The starting design was a 76-residue minibinder that lay with its first two helices against a cytochrome c from Bacteroidota, on a surface made mostly of loops. All structures and binding effects described here were computed, and none was measured.

Target sequence: MKYLQLALLLFTIFGCSNNDQKPSTTPEAPQSAAAAQLEEGEHLFKINCAQCHMPAKDFAAPALAAVEKRWANKSLLYEFVRNSQEVIKKDKYAADLFEKWKQAPMLPFEDLTNAEIDAIFAYCNSVAPRQ

Starting binder sequence: SKYLKMKFENMMIAGNNLVDRYKEGDESVEPEDLVIRYGKLAQSLSEISKDDPDYEEFLKSLEAFEEKVVKIVAAQ

Modelled complex:
């Protein structure tokens, strides 16, 4: 009993000396295009996609991680994101996907650029479990 | 607005499909996923004006969806 009380009284702190004026000497995240892309992708995913998609799990719609590897033509994937209903009319894989998901409609996103769509995919890829 | 109503309608179709997948034994759909879906549907409806002439129909659809989810969760 005595040693427990004594130890409490003498142990003040490890002094996380918050005066580390050297955050610049630790490796920090650079102001990289890649970090900016992931941040933009997360934002765009949350406001446009998260109602139906999860990055790594099938939900109301398919998981988006590695989606660009599932499409033979990435240009067609961009068109699908912008207007899935038009692509379904002309592409067998898109039509089969629509049927597999019980014809659940996806909203058009005609204002998304290829770079914004790439950012969404990069975000989803970044949060997926590694194989 | 027309966009917000189309969003709710599309989410309801996909949500009912999610319930159907669960009932069909799709192991990738968990009861928690259905609760999450209900929350997203409720948020979508909250963005639509209560003065919209379709609001009551949407509310009834949301309530019917909630009933399905409650029955599934209660059976766990």
């Amino acid at each position: 009993m005595k040693y427990l009380q004594l130890a409490l009284l003498l142990f003040t702190i490890f002094g996380c000396s918050n005066n580390d004026q050297k955050p610049s000497t630790t490796p920090e995240a650079p102001q990289s295009a890649a970090a900016a892309q992931l941040e933009e992708g997360e934002h765009l995913f949350k406001i446009n996609c998260a109602q139906c998609h999860m990055p790594a799990k099938d939900f109301a719609a398919p998981a988006l991680a590695a989606v660009e590897k599932r499409w033979a033509n990435k240009s067609l994937l961009y068109e699908f994101v912008r207007n899935s209903q038009e692509v379904i009319k002309k592409d067998k894989y898109a039509a089969d996907l629509f049927e597999k998901w019980k014809q659940a409609p996806m909203l058009p996103f005609e204002d998304l650029t290829n770079a914004e769509i790439d950012a969404i995919f990069a975000y989803c890829n970044s949060v997926a479990p590694r194989q | 607005s027309k966009y917000l109503k189309m969003k709710f309608e599309n989410m309801m179709i996909a949500g009912n499909n999610l319930v159907d997948r669960y009932k069909e034994g799709d192991e990738s759909v968990e009861p928690e996923d259905l609760v999450i879906r209900y929350g997203k549907l409720a948020q979508s409806l909250s963005e639509i004006s209560k003065d919209d002439p379709d609001y009551e129909e949407f509310l009834k659809s949301l309530e019917a969806f909630e009933e399905k989810v409650v029955k599934i969760v209660a059976a766990q």

Along binder helix 1, Y3, M6 and K7 gathered around target L107, N10 and I13 rested on target P105, and M11 met target Q51. Binder N17, R21 and E24 engaged the target's W101 and K102 region. Target F59 was surrounded by L18 from helix 1 and by D33, I36, R37 and K40 from helix 2, while binder E30 and D33 formed salt bridges with target K57.

In round 1, the binder edit Y3->R was predicted to boost binding greatly. The tyrosine had leaned on target L107. Arginine kept that contact and added a hydrogen bond to the backbone of target P108, and binder I13 gained a contact with target A104. Arginine probably suited the site because its long stem can lie against a leucine while its tip reaches a backbone carbonyl. This variant became the baseline, the best design so far, on which further edits were made and judged.

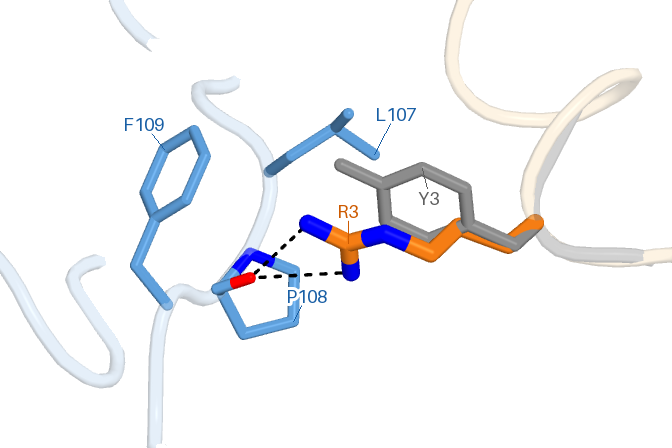
Y3->R beside target L107, P108 and F109, with the old binder laid onto the new pose, the old side chain in gray, the new one in orange and target residues in blue. Here and below, any dashes link polar atoms that lie close in one sampled model; the text follows the consensus of the predictions, so the two can differ.

Round 2 tried K7->H, which ranked far lower than the baseline. Lysine had lain against target L107, and histidine touched both L107 and Q51, so lost contacts did not explain the drop. A short, rigid ring may have been a poor substitute for a flexible, charged chain. K7 was retained.

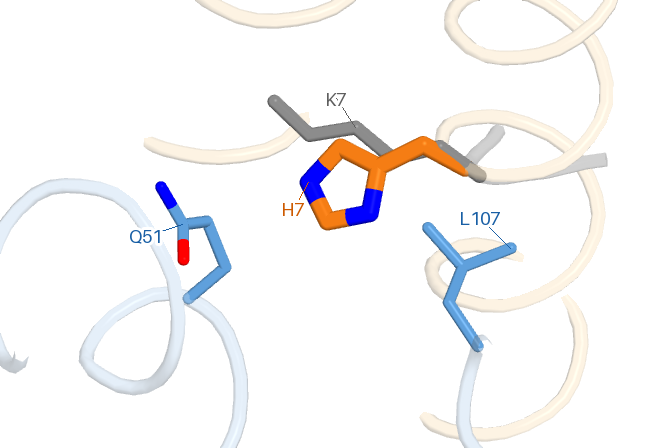
K7->H with target Q51 and L107.

R21->K, in round 3, was strongly disfavored by the calculation. Arginine had donated a hydrogen bond to the backbone of target F59 and rested against target W101. Lysine lost the bond and only grazed target W101 and K102. Since both residues are positive, the position seemed to depend on the reach and flat, hydrogen-bonding tip of arginine, which stayed.

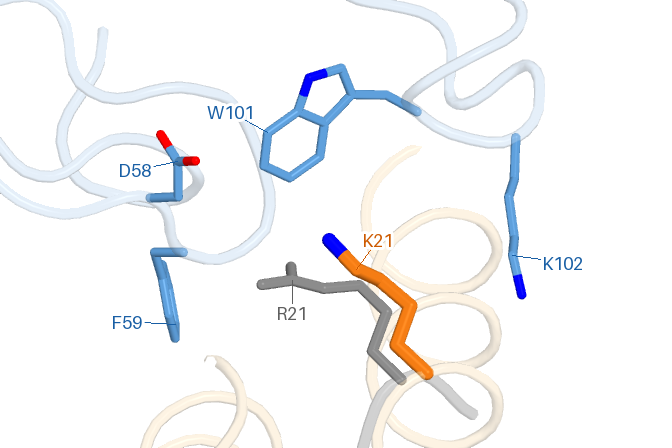
R21->K with target D58, F59, W101 and K102.

In round 4, E66->R scored far below the baseline and was dropped. The glutamate, on helix 3, had no stable contact with the target, and the variant could not be placed on the target reliably. Reversing the charge might have disturbed the binder's own fold or electrostatics, but the contacts offered no explanation.

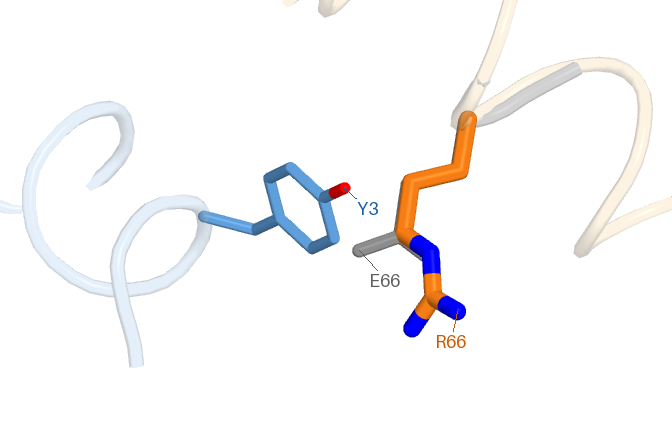
E66->R near the target's Y3, with the variant laid onto the earlier design's pose.

Round 5 made the edit V35->M and left predicted binding about the same. Although this position lay on helix 2 among interface residues, neither valine nor the longer methionine engaged the target consistently. The baseline kept its valine.

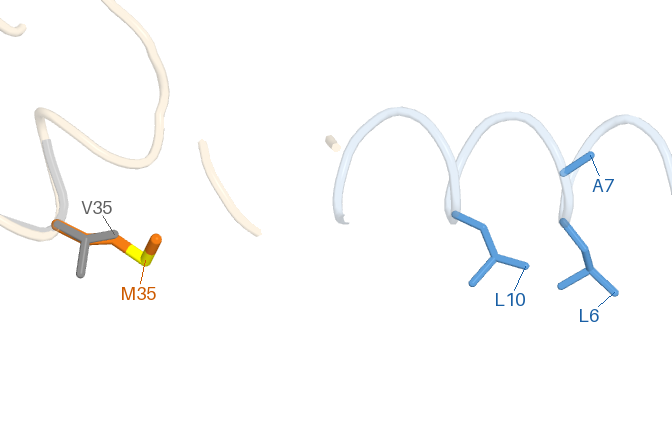
V35->M with target L6, A7 and L10.

V73->Y followed in round 6 and ranked about level with the baseline. Neither side chain at this helix 3 position held a contact with the target. Elsewhere, binder I36 picked up a contact with target M54 to no evident benefit, and the edit was not carried forward.

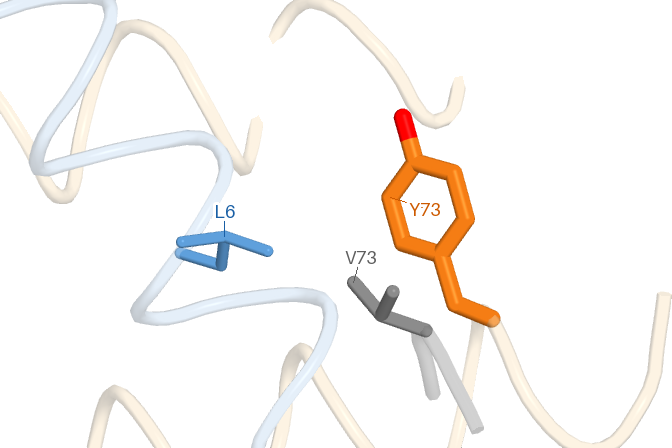
V73->Y with target L6.

The round 7 edit, N10->L, was expected to reduce affinity. Leucine preserved asparagine's contact with target P105 and also reached target L107. Further along helix 1, however, I13 came off target P105, and N17 lost its hydrogen bond to the backbone of target W101. The branched side chain may have gained local packing at the expense of its neighbors' fit. The baseline was unchanged.

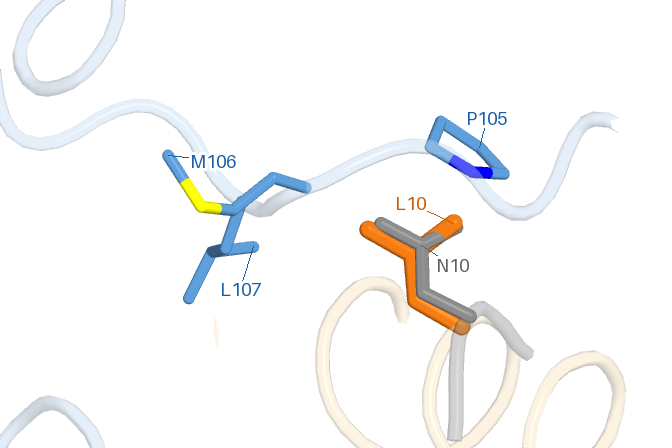
N10->L with target P105, M106 and L107.

Round 8 combined A14->L with D33->V, and the pair ranked far lower. Binder A14 had only brushed target A60 and A104, whereas D33 had paired with target K57 and lain against F59. The variant had no dependable pose from which to read new contacts. Added bulk on helix 1 and removal of a salt-bridging charge on helix 2 were both plausible causes, but this round could not separate them. Neither edit was kept.

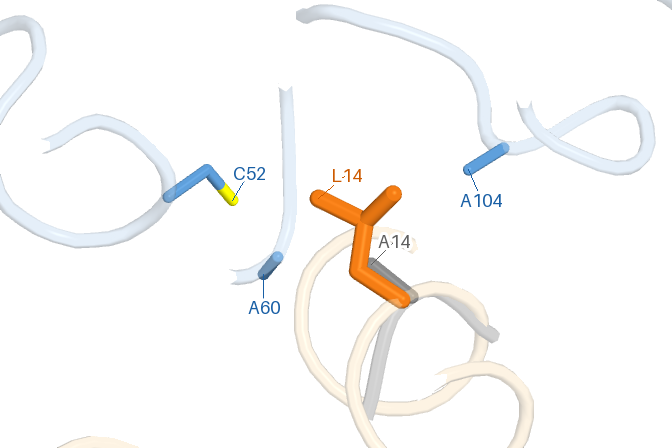
A14->L near target C52, A60 and A104, with the variant laid onto the earlier design's pose.

In round 9, N17->W was predicted to diminish binding sharply. Asparagine had hydrogen-bonded to the backbone of target W101 and K102 while nestling against K102. With tryptophan, the binder's placement became uncertain. A small amide can both donate and accept hydrogen bonds close to a backbone, and a bulky indole probably could neither fit there nor replace those bonds. N17 remained.

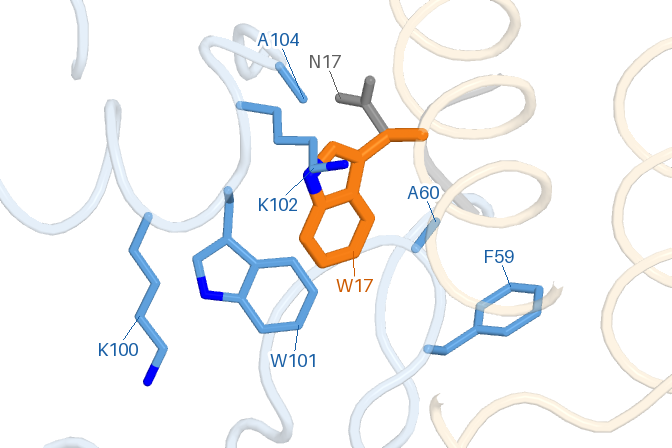
N17->W near target F59, A60, W101, K102 and A104, with the variant laid onto the earlier design's pose.

E32->N, in round 10, scored about the same as the baseline. Neither residue at this helix 2 position made a lasting target contact. The salt bridge between binder E30 and target K57, seen in the starting design, reappeared without a clear advantage, and the edit was not adopted.

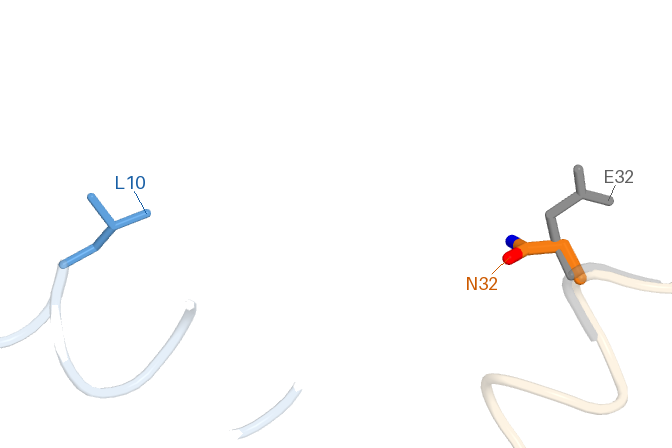
E32->N with target L10.

Round 11 paired K7->I with V35->A, a combination the calculation strongly disfavored. Isoleucine touched target L107 as lysine had, but binder R3 lost its hold on that leucine. Binder position 35 stayed out of steady contact. Together with the histidine result, this hinted at a preference for lysine at position 7, although alanine could also have loosened the binder's own packing. Both edits were discarded.

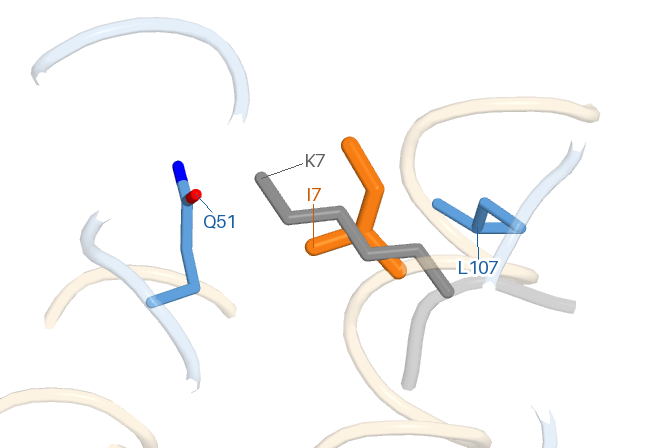
K7->I with target Q51 and L107.

Round 12 tested A14->L alone, and it scored far below the baseline. Where alanine had scarcely met the target, leucine pressed against target C52, A60 and A104. Meanwhile, binder R3 lost contact with target L107, and binder N17 lost its bond to the backbone of target K102. The larger residue probably acted as a wedge under helix 1. It was rejected, and its effect alone could have accounted for round 8, leaving the cost of D33->V unknown.

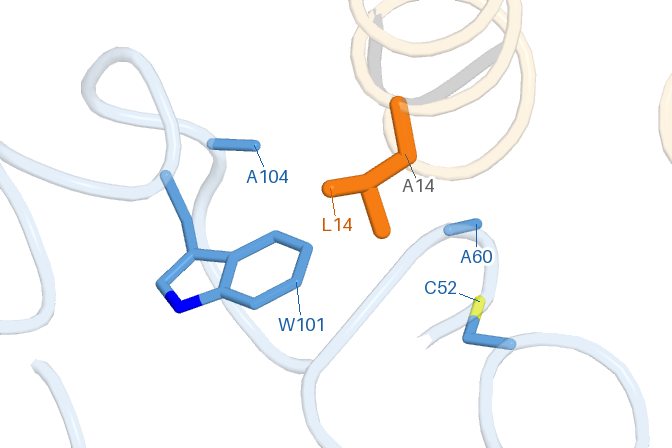
A14->L with target C52, A60, W101 and A104.

In round 13, E32->R and E66->R together were expected to reduce affinity greatly. Neither glutamate had bound to the target steadily in the model, yet the variant yielded no reliable pose, so the contacts left the result unexplained. Because E66->R had behaved this way alone, no separate effect could be assigned to E32->R. Both glutamates stayed.

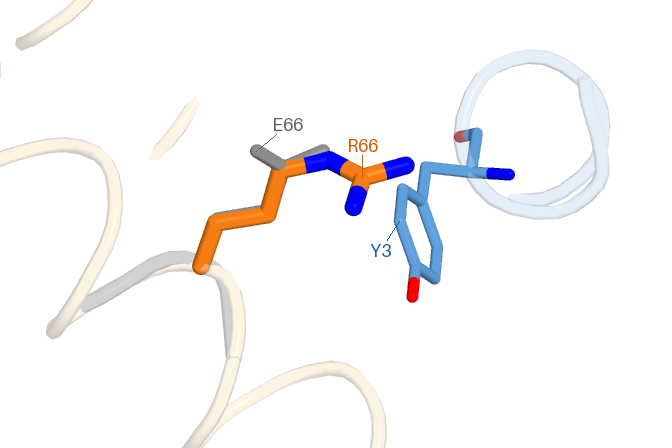
E66->R near the target's Y3, with the variant laid onto the earlier design's pose.

Round 14 introduced N10->Y and V70->E, which together ranked higher. Asparagine had touched only target P105, whereas tyrosine extended along P105, M106 and L107. Position 70, on binder helix 3, had no steady target contact before or after. A flat ring may have matched this loop better than the leucine of round 7, which had cost neighboring contacts. That made tyrosine the likelier contributor, but neither edit was tested alone. Both joined R3 in the new baseline.

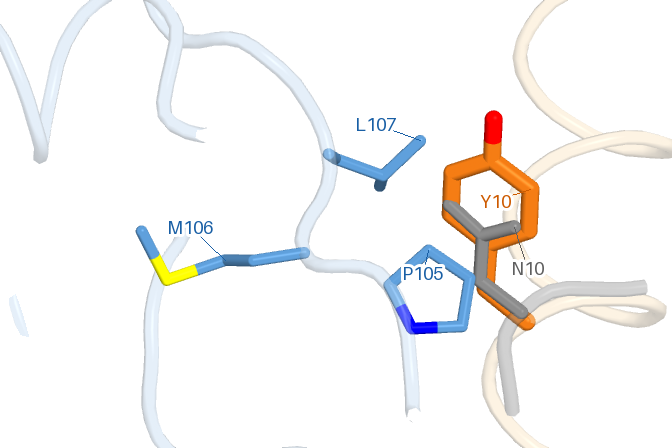
N10->Y with target P105, M106 and L107.

With Y22->F in round 15, predicted binding was essentially unchanged. The edit removed a hydroxyl from a helix 1 ring that did not consistently meet the target in either form. Tyrosine was left in place.

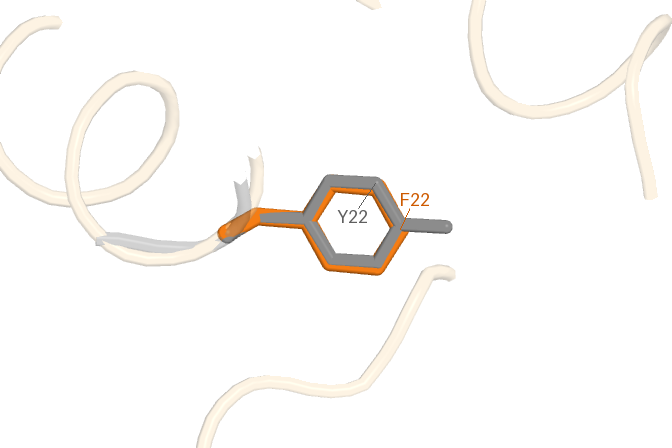
Y22->F, with no target residue close enough to be drawn.

A74->L, in round 16, was neither favored nor disfavored by the calculation. Both residues at this helix 3 position lay away from the target, so the added hydrophobic surface apparently had nothing there to cover. The baseline stood.

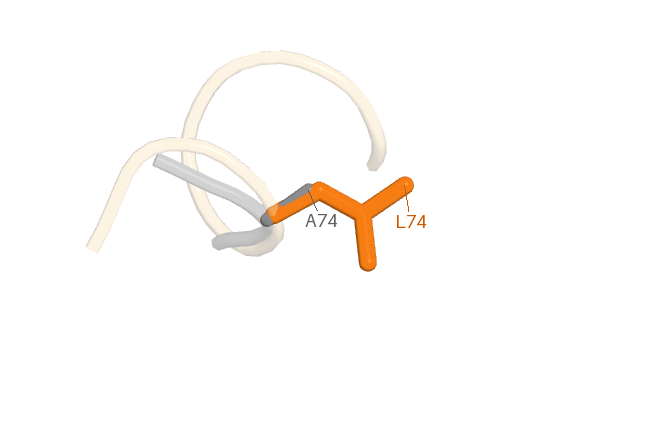
A74->L, with no target residue near enough to be shown.

Round 17 tried R21->W, which was predicted to diminish binding substantially. Tryptophan lay against target W101 and K102, as arginine did in this baseline, but lacked the hydrogen bond to the backbone of target F59. The binder also shifted, separating its K7 from target Q51, its D33 from target K57 and its I36 from target F59. Lysine had preserved the charge and tryptophan the packing, so the backbone bond that both lost seemed important for holding the pose. Arginine was again retained.

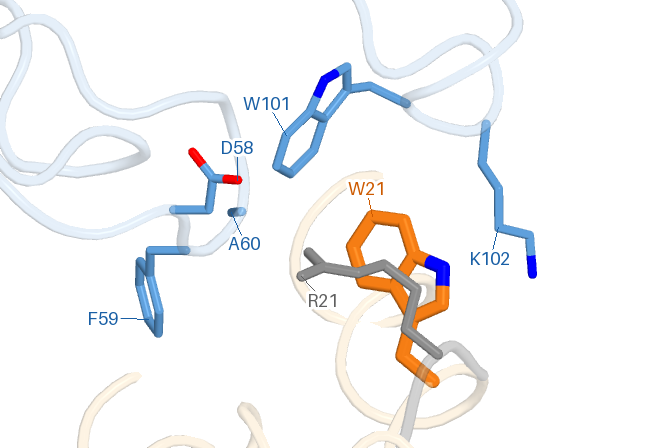
R21->W with target D58, F59, A60, W101 and K102.

In round 18, R37->M scored above the baseline. Arginine had hydrogen-bonded to the backbone of target Q51 and rested on F59. Methionine gave up the bond, kept the F59 contact and added one with target A60. A flexible, nonpolar chain probably suited this hydrophobic patch, where partly burying a charge may have cost more than the hydrogen bond returned. The edit was carried forward.

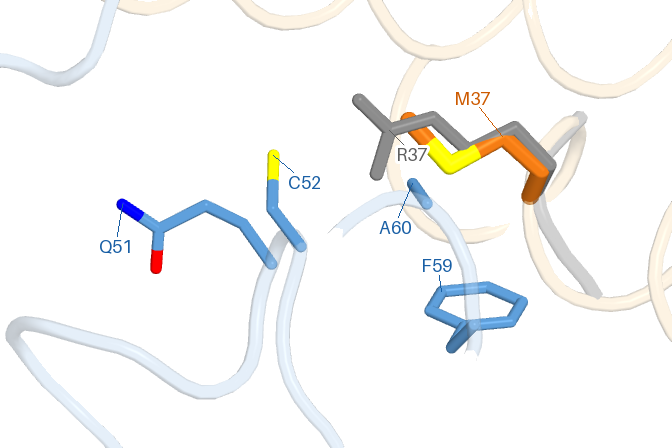
R37->M with target Q51, C52, F59 and A60.

The best design overall carried Y3->R, N10->Y, R37->M and V70->E. It ranked far higher than the starting design, and its interface was predicted with confidence.

Final binder sequence: SKRLKMKFEYMMIAGNNLVDRYKEGDESVEPEDLVIMYGKLAQSLSEISKDDPDYEEFLKSLEAFEEKVEKIVAAQ

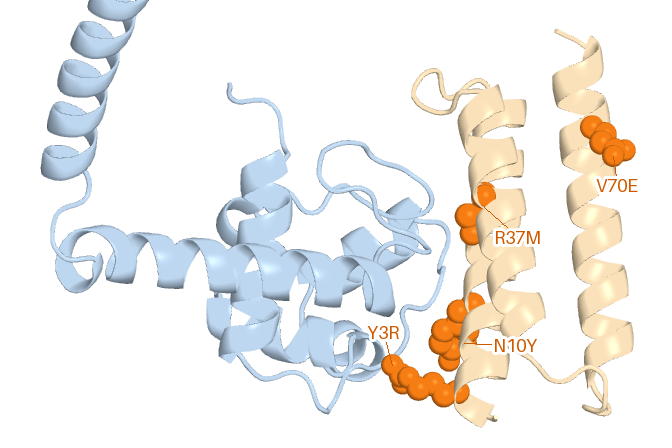
The whole final complex, with the target in pale blue, the binder in pale orange and the side chains that differ from the start as orange spheres.

Taken together, the predictions favored a binder that covered the nonpolar patches around target L107 and F59 while hydrogen-bonding to nearby exposed backbone. Along the target loop from P105 to P108, they favored arginine at binder position 3 to reach the backbone, lysine at 7 and probably tyrosine at 10, though that came only alongside E70. Near target W101 and K102, they favored a compact amide at binder position 17 and arginine at 21, both bonded to backbone, with a small residue at 14 to let the helix sit close. Against target F59 and A60, methionine was preferred to arginine at binder position 37. Binder M6, M11, I13, L18, I36 and K40 completed the modelled packing, and E24, E30 and D33 paired with target lysines, although none of these was tested alone.

The calculations argued against bulky residues at binder positions 14 and 17, replacement of R21, histidine at 7, leucine at 10 and arginine at 66. Other single edits outside the interface made little difference. Extra contacts alone did not ensure a higher rank, and the favored designs added theirs while leaving the rest of the interface in place.